# Tuning a minibinder against a DnaB-like protein from Nocardiaceae

Our target was the DNA helicase DnaB-like N-terminal domain-containing protein from Nocardiaceae.

Target sequence: MTTLTLDPHDNISSDDMDYDPRLDVEAQLLCALLWAQPAEARRVAGTVTASDFDRPVYASLYEKITELVNAGKPHDAAQLAIALGKEGMTAGHKGKQLTTALADITTLGATANVEHYVDSVITQAYRRAFHLAARAMTEAAEQLPERDLYEHMCAHGRQLRAATERLTAIRGGQL

Starting minibinder: SVEEVIRELTELAKDLRDFILNGPEEDAEGLRKVIKAYIIRLAEMKGLTEEELEKLLEFFEKIIS

The two are predicted to dock like this:
């Protein structure tokens, strides 16, 4: 009998039976991006960074997609696969993860425009950053000298303020 | 159209054959998986029949062999 466990989505692994990329906004954004026109893809590349992705494999795919986009090259799944092959990135466990993930997201059928998925991914990244800052401040309360706590908090505050300004600019069309 | 997809796959094969023929076999499998997914989605977007899709997949396998 398994003990009570947290939501499986909190501990994703290579054998995660509950993971559904159709429900993952990061996967949906990548799918929409792979099929997007060059101008739309360039706008996304100027807005979203690899650090906005929680899943490392998706961050890596995004980096390669934006490399093609910024070079003015076709960025569909076939051209991305060729680029990965040319750069020797298809080898080993990591390479298998990349090509498997790319194959999976290529057929997701994301139907909303790219801006919808961008907002979802950026919002998710912001909430993740806020949670990480809160956890870091909790740990600092236990481990840092009292004299260092205020500046520690302020450093997180500056980082979160930058993230908030970025989210506001994206939603207001300031890119 | 099926003909446009065949032309595109022919061009892709030129780039992919080098990696399939000259690279490790496990790398070739990953690349083939991605291209098959691409063909499936492209056929769906163009409204191709299942018979036409099967023909495209067989064509691709032949030209990269």
């Amino acid at each position: 009998m398994t003990t009570l466990t947290l939501d499986p989505h909190d501990n994703i692994s290579s054998d995660d039976m509950d993971y559904d990329p159709r429900l993952d906004v990061e996967a949906q954004l990548l799918c929409a991006l792979l099929w997007a026109q060059p101008a739309e893809a360039r706008r996304v590349a100027g807005t979203v960074t690899a650090s906005d992705f929680d899943r490392p494999v998706y961050a890596s795919l995004y980096e390669k997609i934006t490399e093609l986009v910024n070079a003015g090259k076709p960025h569909d799944a076939a051209q991305l696969a060729i680029a990965l092959g040319k750069e020797g990135m298809t080898a080993g466990h990591k390479g298998k993860q990349l090509t498997t993930a790319l194959a999976d997201i290529t057929t997701l059928g994301a139907t909303a425009n790219v801006e919808h998925y961008v907002d979802s991914v950026i919002t998710q990244a912001y909430r993740r950053a806020f949670h990480l800052a809160a956890r870091a401040m909790t740990e600092a309360a236990e481990q840092l000298p009292e004299r260092d706590l205020y500046e520690h908090m302020c450093a997180h505050g500056r980082q979160l303020r930058a993230a908030t300004e970025r989210l506001t600019a994206i939603r207001g069309g300031q890119l | 159209s099926v003909e446009e997809v065949i032309r595109e796959l022919t061009e892709l094969a030129k780039d992919l054959r080098d990696f399939i023929l000259n690279g490790p076999e496990e790398d070739a499998e990953g690349l083939r998986k991605v291209i098959k997914a691409y063909i499936i989605r492209l056929a769906e977007m163009k409204g191709l029949t299942e018979e036409e899709l099967e023909k495209l997949l067989e064509f691709f396998e032949k030209i990269i062999s």

Every structure and binding outcome here was predicted by computer, not measured.

## Trial 1: M45I

The M45I variant brought no real gain or loss in predicted binding, so the starting design remained the current lead. M45, on the binder's second helix, rested against target W35. Isoleucine did the same, and binder L42 joined it there. Apparently another sizeable hydrophobic side chain could cover that tryptophan about as well.

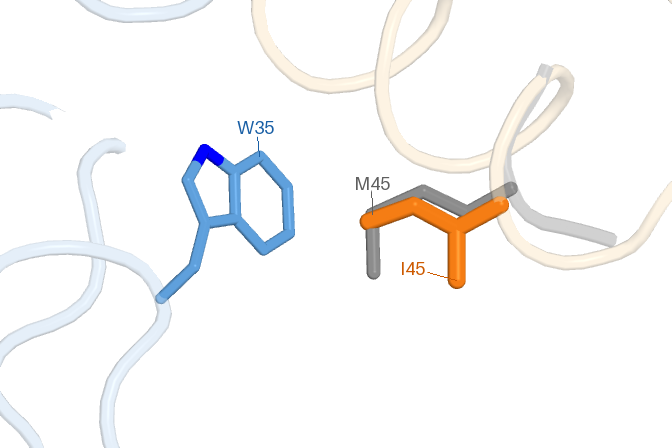
M45I beside target W35, with the old side chain in gray, the new one in orange and the target residue in blue. Each close-up shows one of several predicted models, with close polar atoms joined by dashes; only those that persist from model to model count as bonds in the text.

## Trial 2: R41N

The predicted effect of R41N on binding was strongly unfavorable, and the change was dropped. R41, one turn back along the second helix, had lain against target W35 and T107. With asparagine, the binder could not be placed reliably on the target. We might infer that a short, neutral amide could not replace arginine's reach or charge.

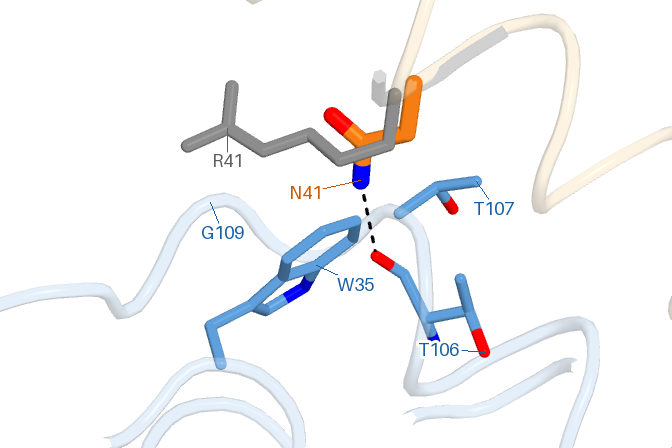
R41N with target W35, T106, T107 and G109.

## Trial 3: D15I

The D15I variant was predicted to bind far worse than the current lead. D15, on the binder's first helix, touched target I82, and isoleucine kept that contact, while binder R41 lost target T107. Pairing two isoleucines sounds attractive, but it added no new partner and removed a charge. The contacts alone did not explain so large a penalty.

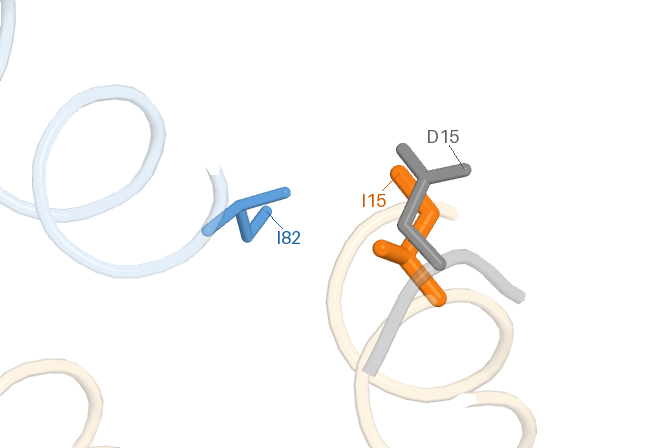
D15I beside target I82.

## Trial 4: L16F

In mutant L16F, modelled binding was greatly diminished. Binder L16 also met target I82 from the first helix, and with phenylalanine no dependable arrangement of the complex emerged. Both side chains are hydrophobic, so the likely trouble was shape, with a broad, rigid ring crowding a space that suited leucine.

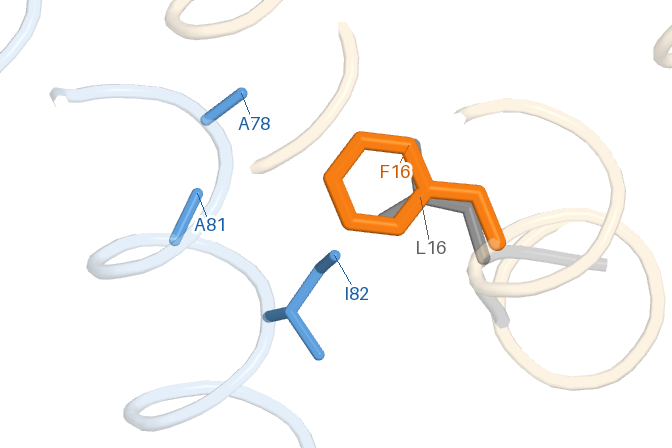
L16F with target A78, A81 and I82.

## Trial 5: M45V

The M45V variant was one to drop, with weaker predicted binding than the starting design. Valine still reached target W35, and binder L42 gained contact there too. However, binder D27 stopped nestling against target T90, and binder R41 lost target T107. Isoleucine had been tolerated here and is similarly branched, so valine's smaller size was the more plausible cause.

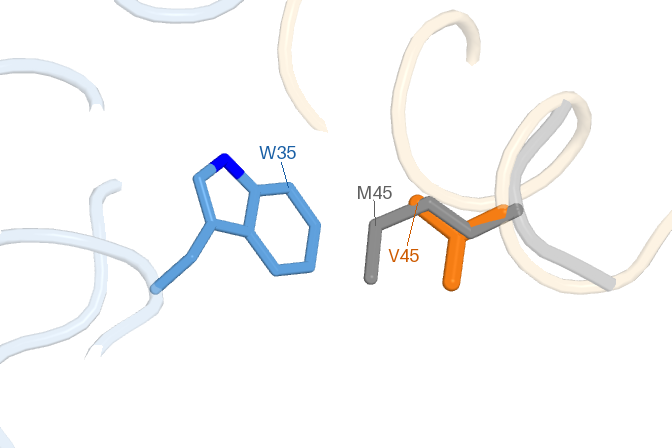
M45V beside target W35.

## Trial 6: D27E

The computed effect of D27E on binding was favorable, and this variant became the current lead. D27, on the binder's second helix, hydrogen-bonded to target T90 and sat against T90 and A91 in a target loop. Glutamate kept all of that, although binder R41 lost target T107. Perhaps the extra methylene let the same acidic group meet the loop with less strain, but the contacts did not reveal the reason.

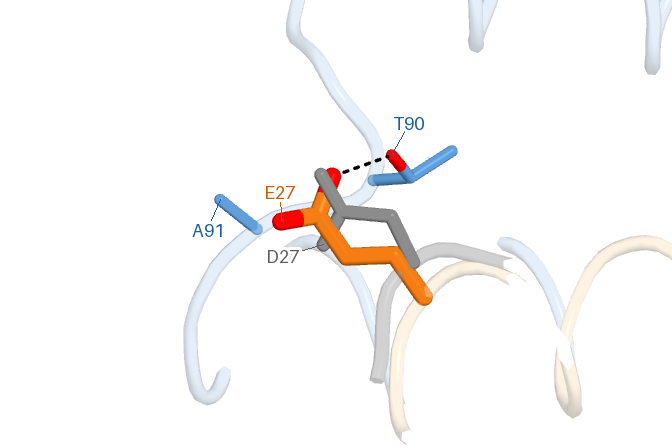
D27E with target T90 and A91.

## Trial 7: F19T

The F19T variant was expected to bind about as well as the current lead, and it was not adopted. F19, on the binder's first helix, lay across target G85 and K86, whereas threonine only grazed G85. Elsewhere, binder K33 gained contact with target A103, and binder E26 lost a salt bridge to target K96. Either these shifts offset one another or the ring had contributed little.

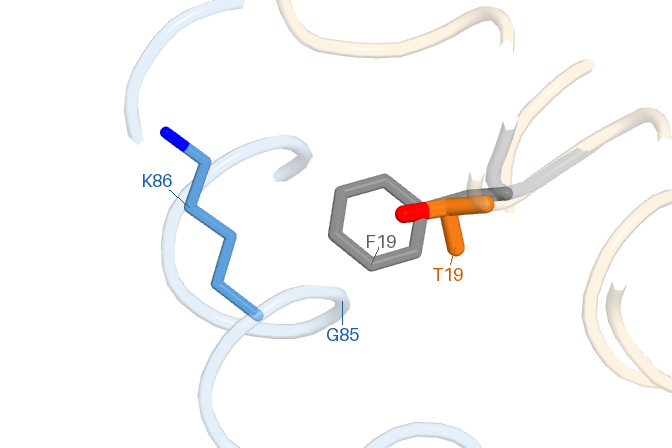
F19T with target G85 and K86.

## Trial 8: E27L

In mutant E27L, predicted binding fell sharply, so glutamate stayed. Binder E27 had touched target T90 and A91, while the leucine variant had no trustworthy placement. A leucine side chain cannot hydrogen-bond to T90. Since both aspartate and glutamate had made that bond, this target loop seemed to prefer a polar acceptor to a purely greasy neighbor.

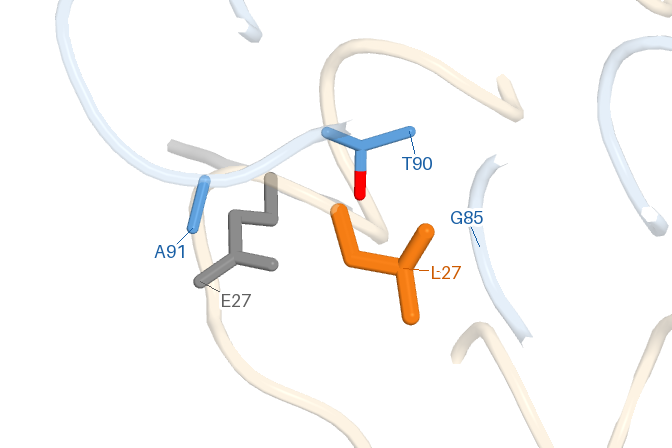
E27L with target G85, T90 and A91.

## Trial 9: M45V

The M45V variant, now built on D27E, was again discarded, this time with far weaker predicted binding. Where methionine had pressed against target W35, valine hardly reached it. Binder E26 also lost its salt bridge to target K96, and binder V34 lost target A77. This strengthened the inference that valine was too short for position 45.

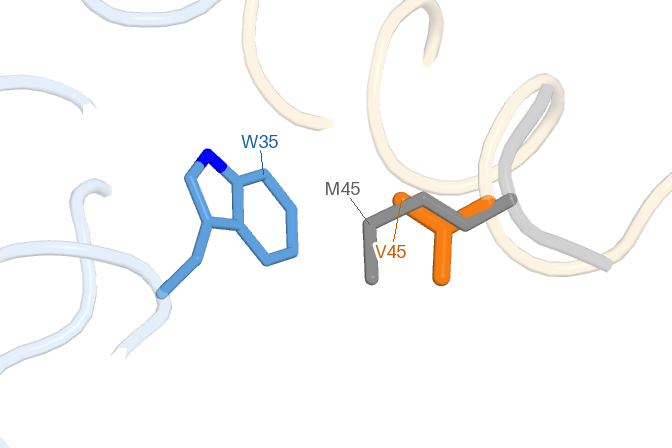
M45V with target W35.

## Trial 10: G23L

The modelled effect of G23L on binding was favorable, making D27E+G23L the current lead. G23, in a binder loop, had no consistent contact with the target, and leucine just brushed target T90. Meanwhile, binder L12 gained target I82, and binder Y38 gained target A77. With so light a direct touch, the benefit may have come from a less flexible loop settling the helices against the target.

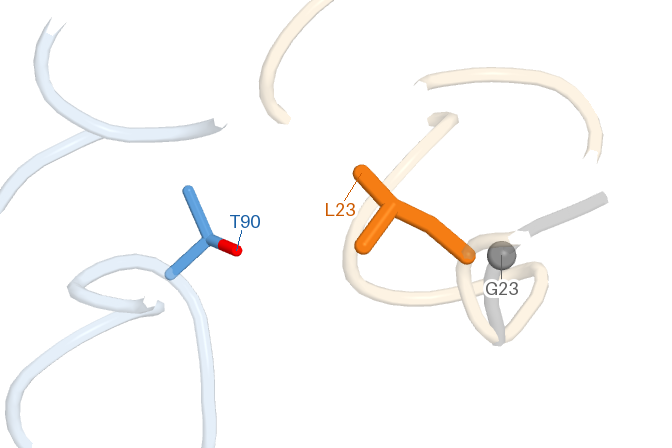
G23L beside target T90.

## Trial 11: Y38G

The Y38G variant was predicted to bind far worse than the current lead. From the binder's second helix, Y38 had spanned target W35, D76, A77 and A78. With glycine, the binder's position on the target became uncertain. Removing the whole side chain probably left a gap in the interface, and glycine's flexibility may also have weakened the helix.

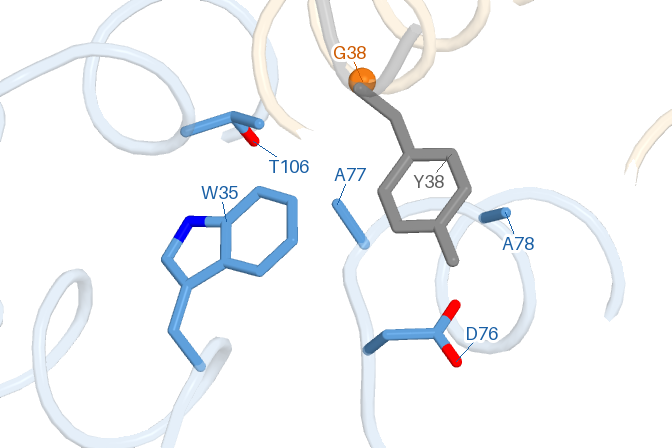
Y38G laid onto the earlier design's pose, with target W35, D76, A77, A78 and T106.

## Trial 12: Y38F

In mutant Y38F, computed binding was also greatly diminished, and tyrosine stayed. Phenylalanine retained target W35, D76 and A78 but lost A77, while binder L12 and D15 both parted from target I82. Notice that only a hydroxyl had gone. Its extra reach or polarity apparently mattered, although we could not point to a particular hydrogen bond.

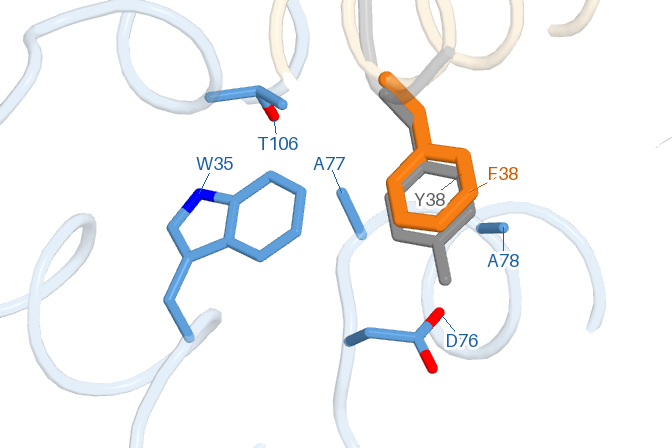
Y38F with target W35, D76, A77, A78 and T106.

## Trial 13: I35Y

The I35Y variant was dropped, with much poorer predicted binding. Binder I35, on the second helix, sat against target A78. Tyrosine kept that contact, but binder D15 lost target I82, and binder Y38 lost target A77. A small alanine lets helices approach closely, so a bulky ring opposite it may have wedged the neighboring surfaces apart.

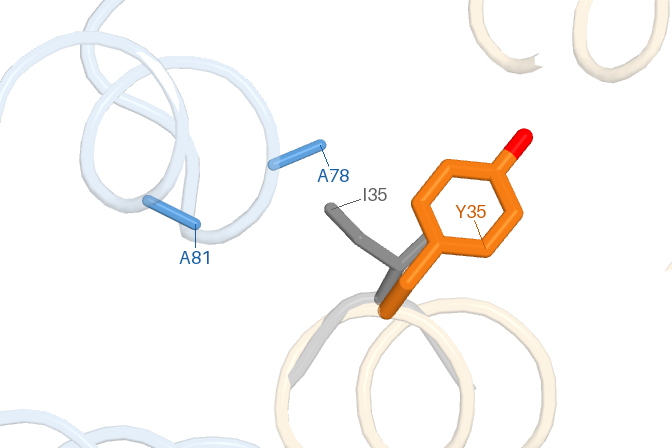
I35Y with target A78 and A81.

## Trial 14: F19T

The predicted effect of F19T on binding was favorable this time, and F19T+G23L+D27E became the current lead. Binder F19 had covered target I82, G85 and K86, while threonine rested on G85 alone. Binder D15 gained a salt bridge to target K86, although binder L12 lost target A78 and I82.

Removing the ring may have freed the lysine to pair with the aspartate. Recall that the same change had been neutral before G23L arrived, so its value depended on the surrounding design.

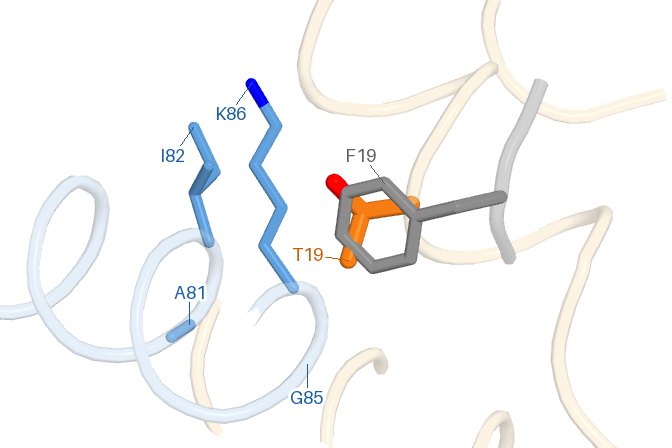
F19T with target A81, I82, G85 and K86.

## Trial 15: R41L

The R41L variant was expected to bind far worse than the current lead. Binder R41 touched target W35, while leucine touched both W35 and T107, and binder A37 lost target A103. Those contacts hardly accounted for the size of the loss. Since polar asparagine and hydrophobic leucine had both fared badly, arginine's length or positive charge probably mattered.

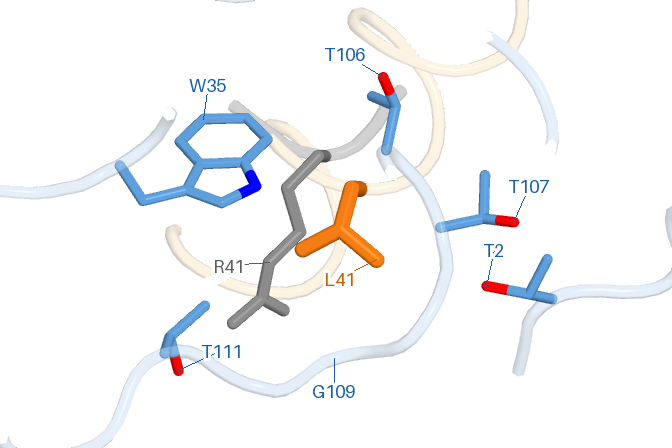
R41L with nearby target residues, including W35, T106, T107 and G109.

## Trial 16: V34W

In mutant V34W, modelled binding dropped steeply, and the current lead stood. V34, on the binder's second helix, nestled among target A77, A81, T99, L102 and A103. Tryptophan lost target T99, reached A78 and hydrogen-bonded to T106, but the whole binder shifted.

Binder Y38 gained target T106, and binder E8 moved away from the like-charged target D76. However, binder D15 lost both target I82 and its salt bridge to K86. The large indole probably overfilled the pocket, costing more than its new contacts returned.

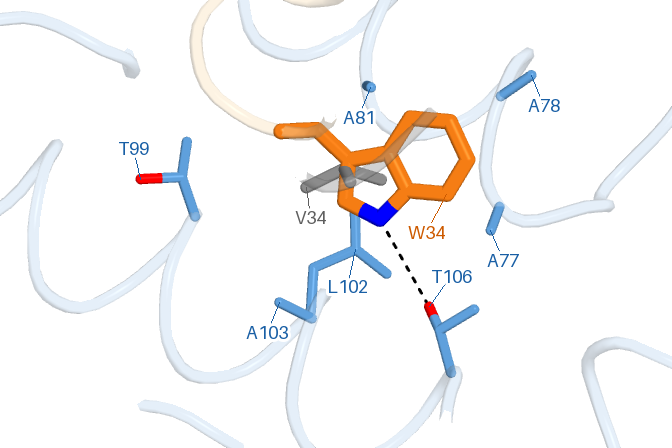
V34W with target A77, A78, A81, T99, L102, A103 and T106.

## What this target wanted from a binder

The best design overall was F19T+G23L+D27E, with a confidently modelled interface and far better predicted binding than the start.

Final sequence: SVEEVIRELTELAKDLRDTILNLPEEEAEGLRKVIKAYIIRLAEMKGLTEEELEKLLEFFEKIIS

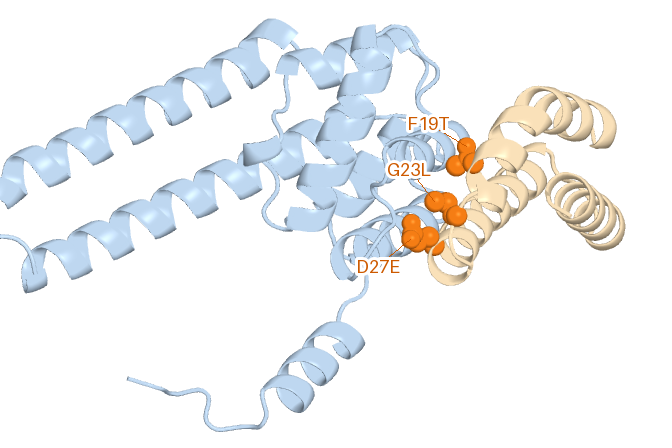
The final complex, with the target in pale blue, the binder in pale orange and the side chains changed by F19T+G23L+D27E as orange spheres.

So what should we take away? The binder's second helix carried most of the interface. There, the predictions favored compact hydrophobic side chains, V34 and I35, against the target's alanine-rich surface, flanked by the untested binder residues L31 and A37. Around target W35, they favored tyrosine at binder position 38, arginine at 41, and methionine or isoleucine at 45. At target T90, they preferred an acidic hydrogen-bond partner at binder position 27, with glutamate ahead of aspartate.

On the first helix, they favored binder L16 against target I82 and binder D15 within reach of target K86. Leucine at binder loop position 23 helped, and once it was present, so did the smaller threonine at 19.

The predictions disfavored aromatic bulk at binder positions 16, 34 and 35, trimming the side chains at 38 and 41, valine at 45, and hydrophobic replacements for the acids at 15 and 27.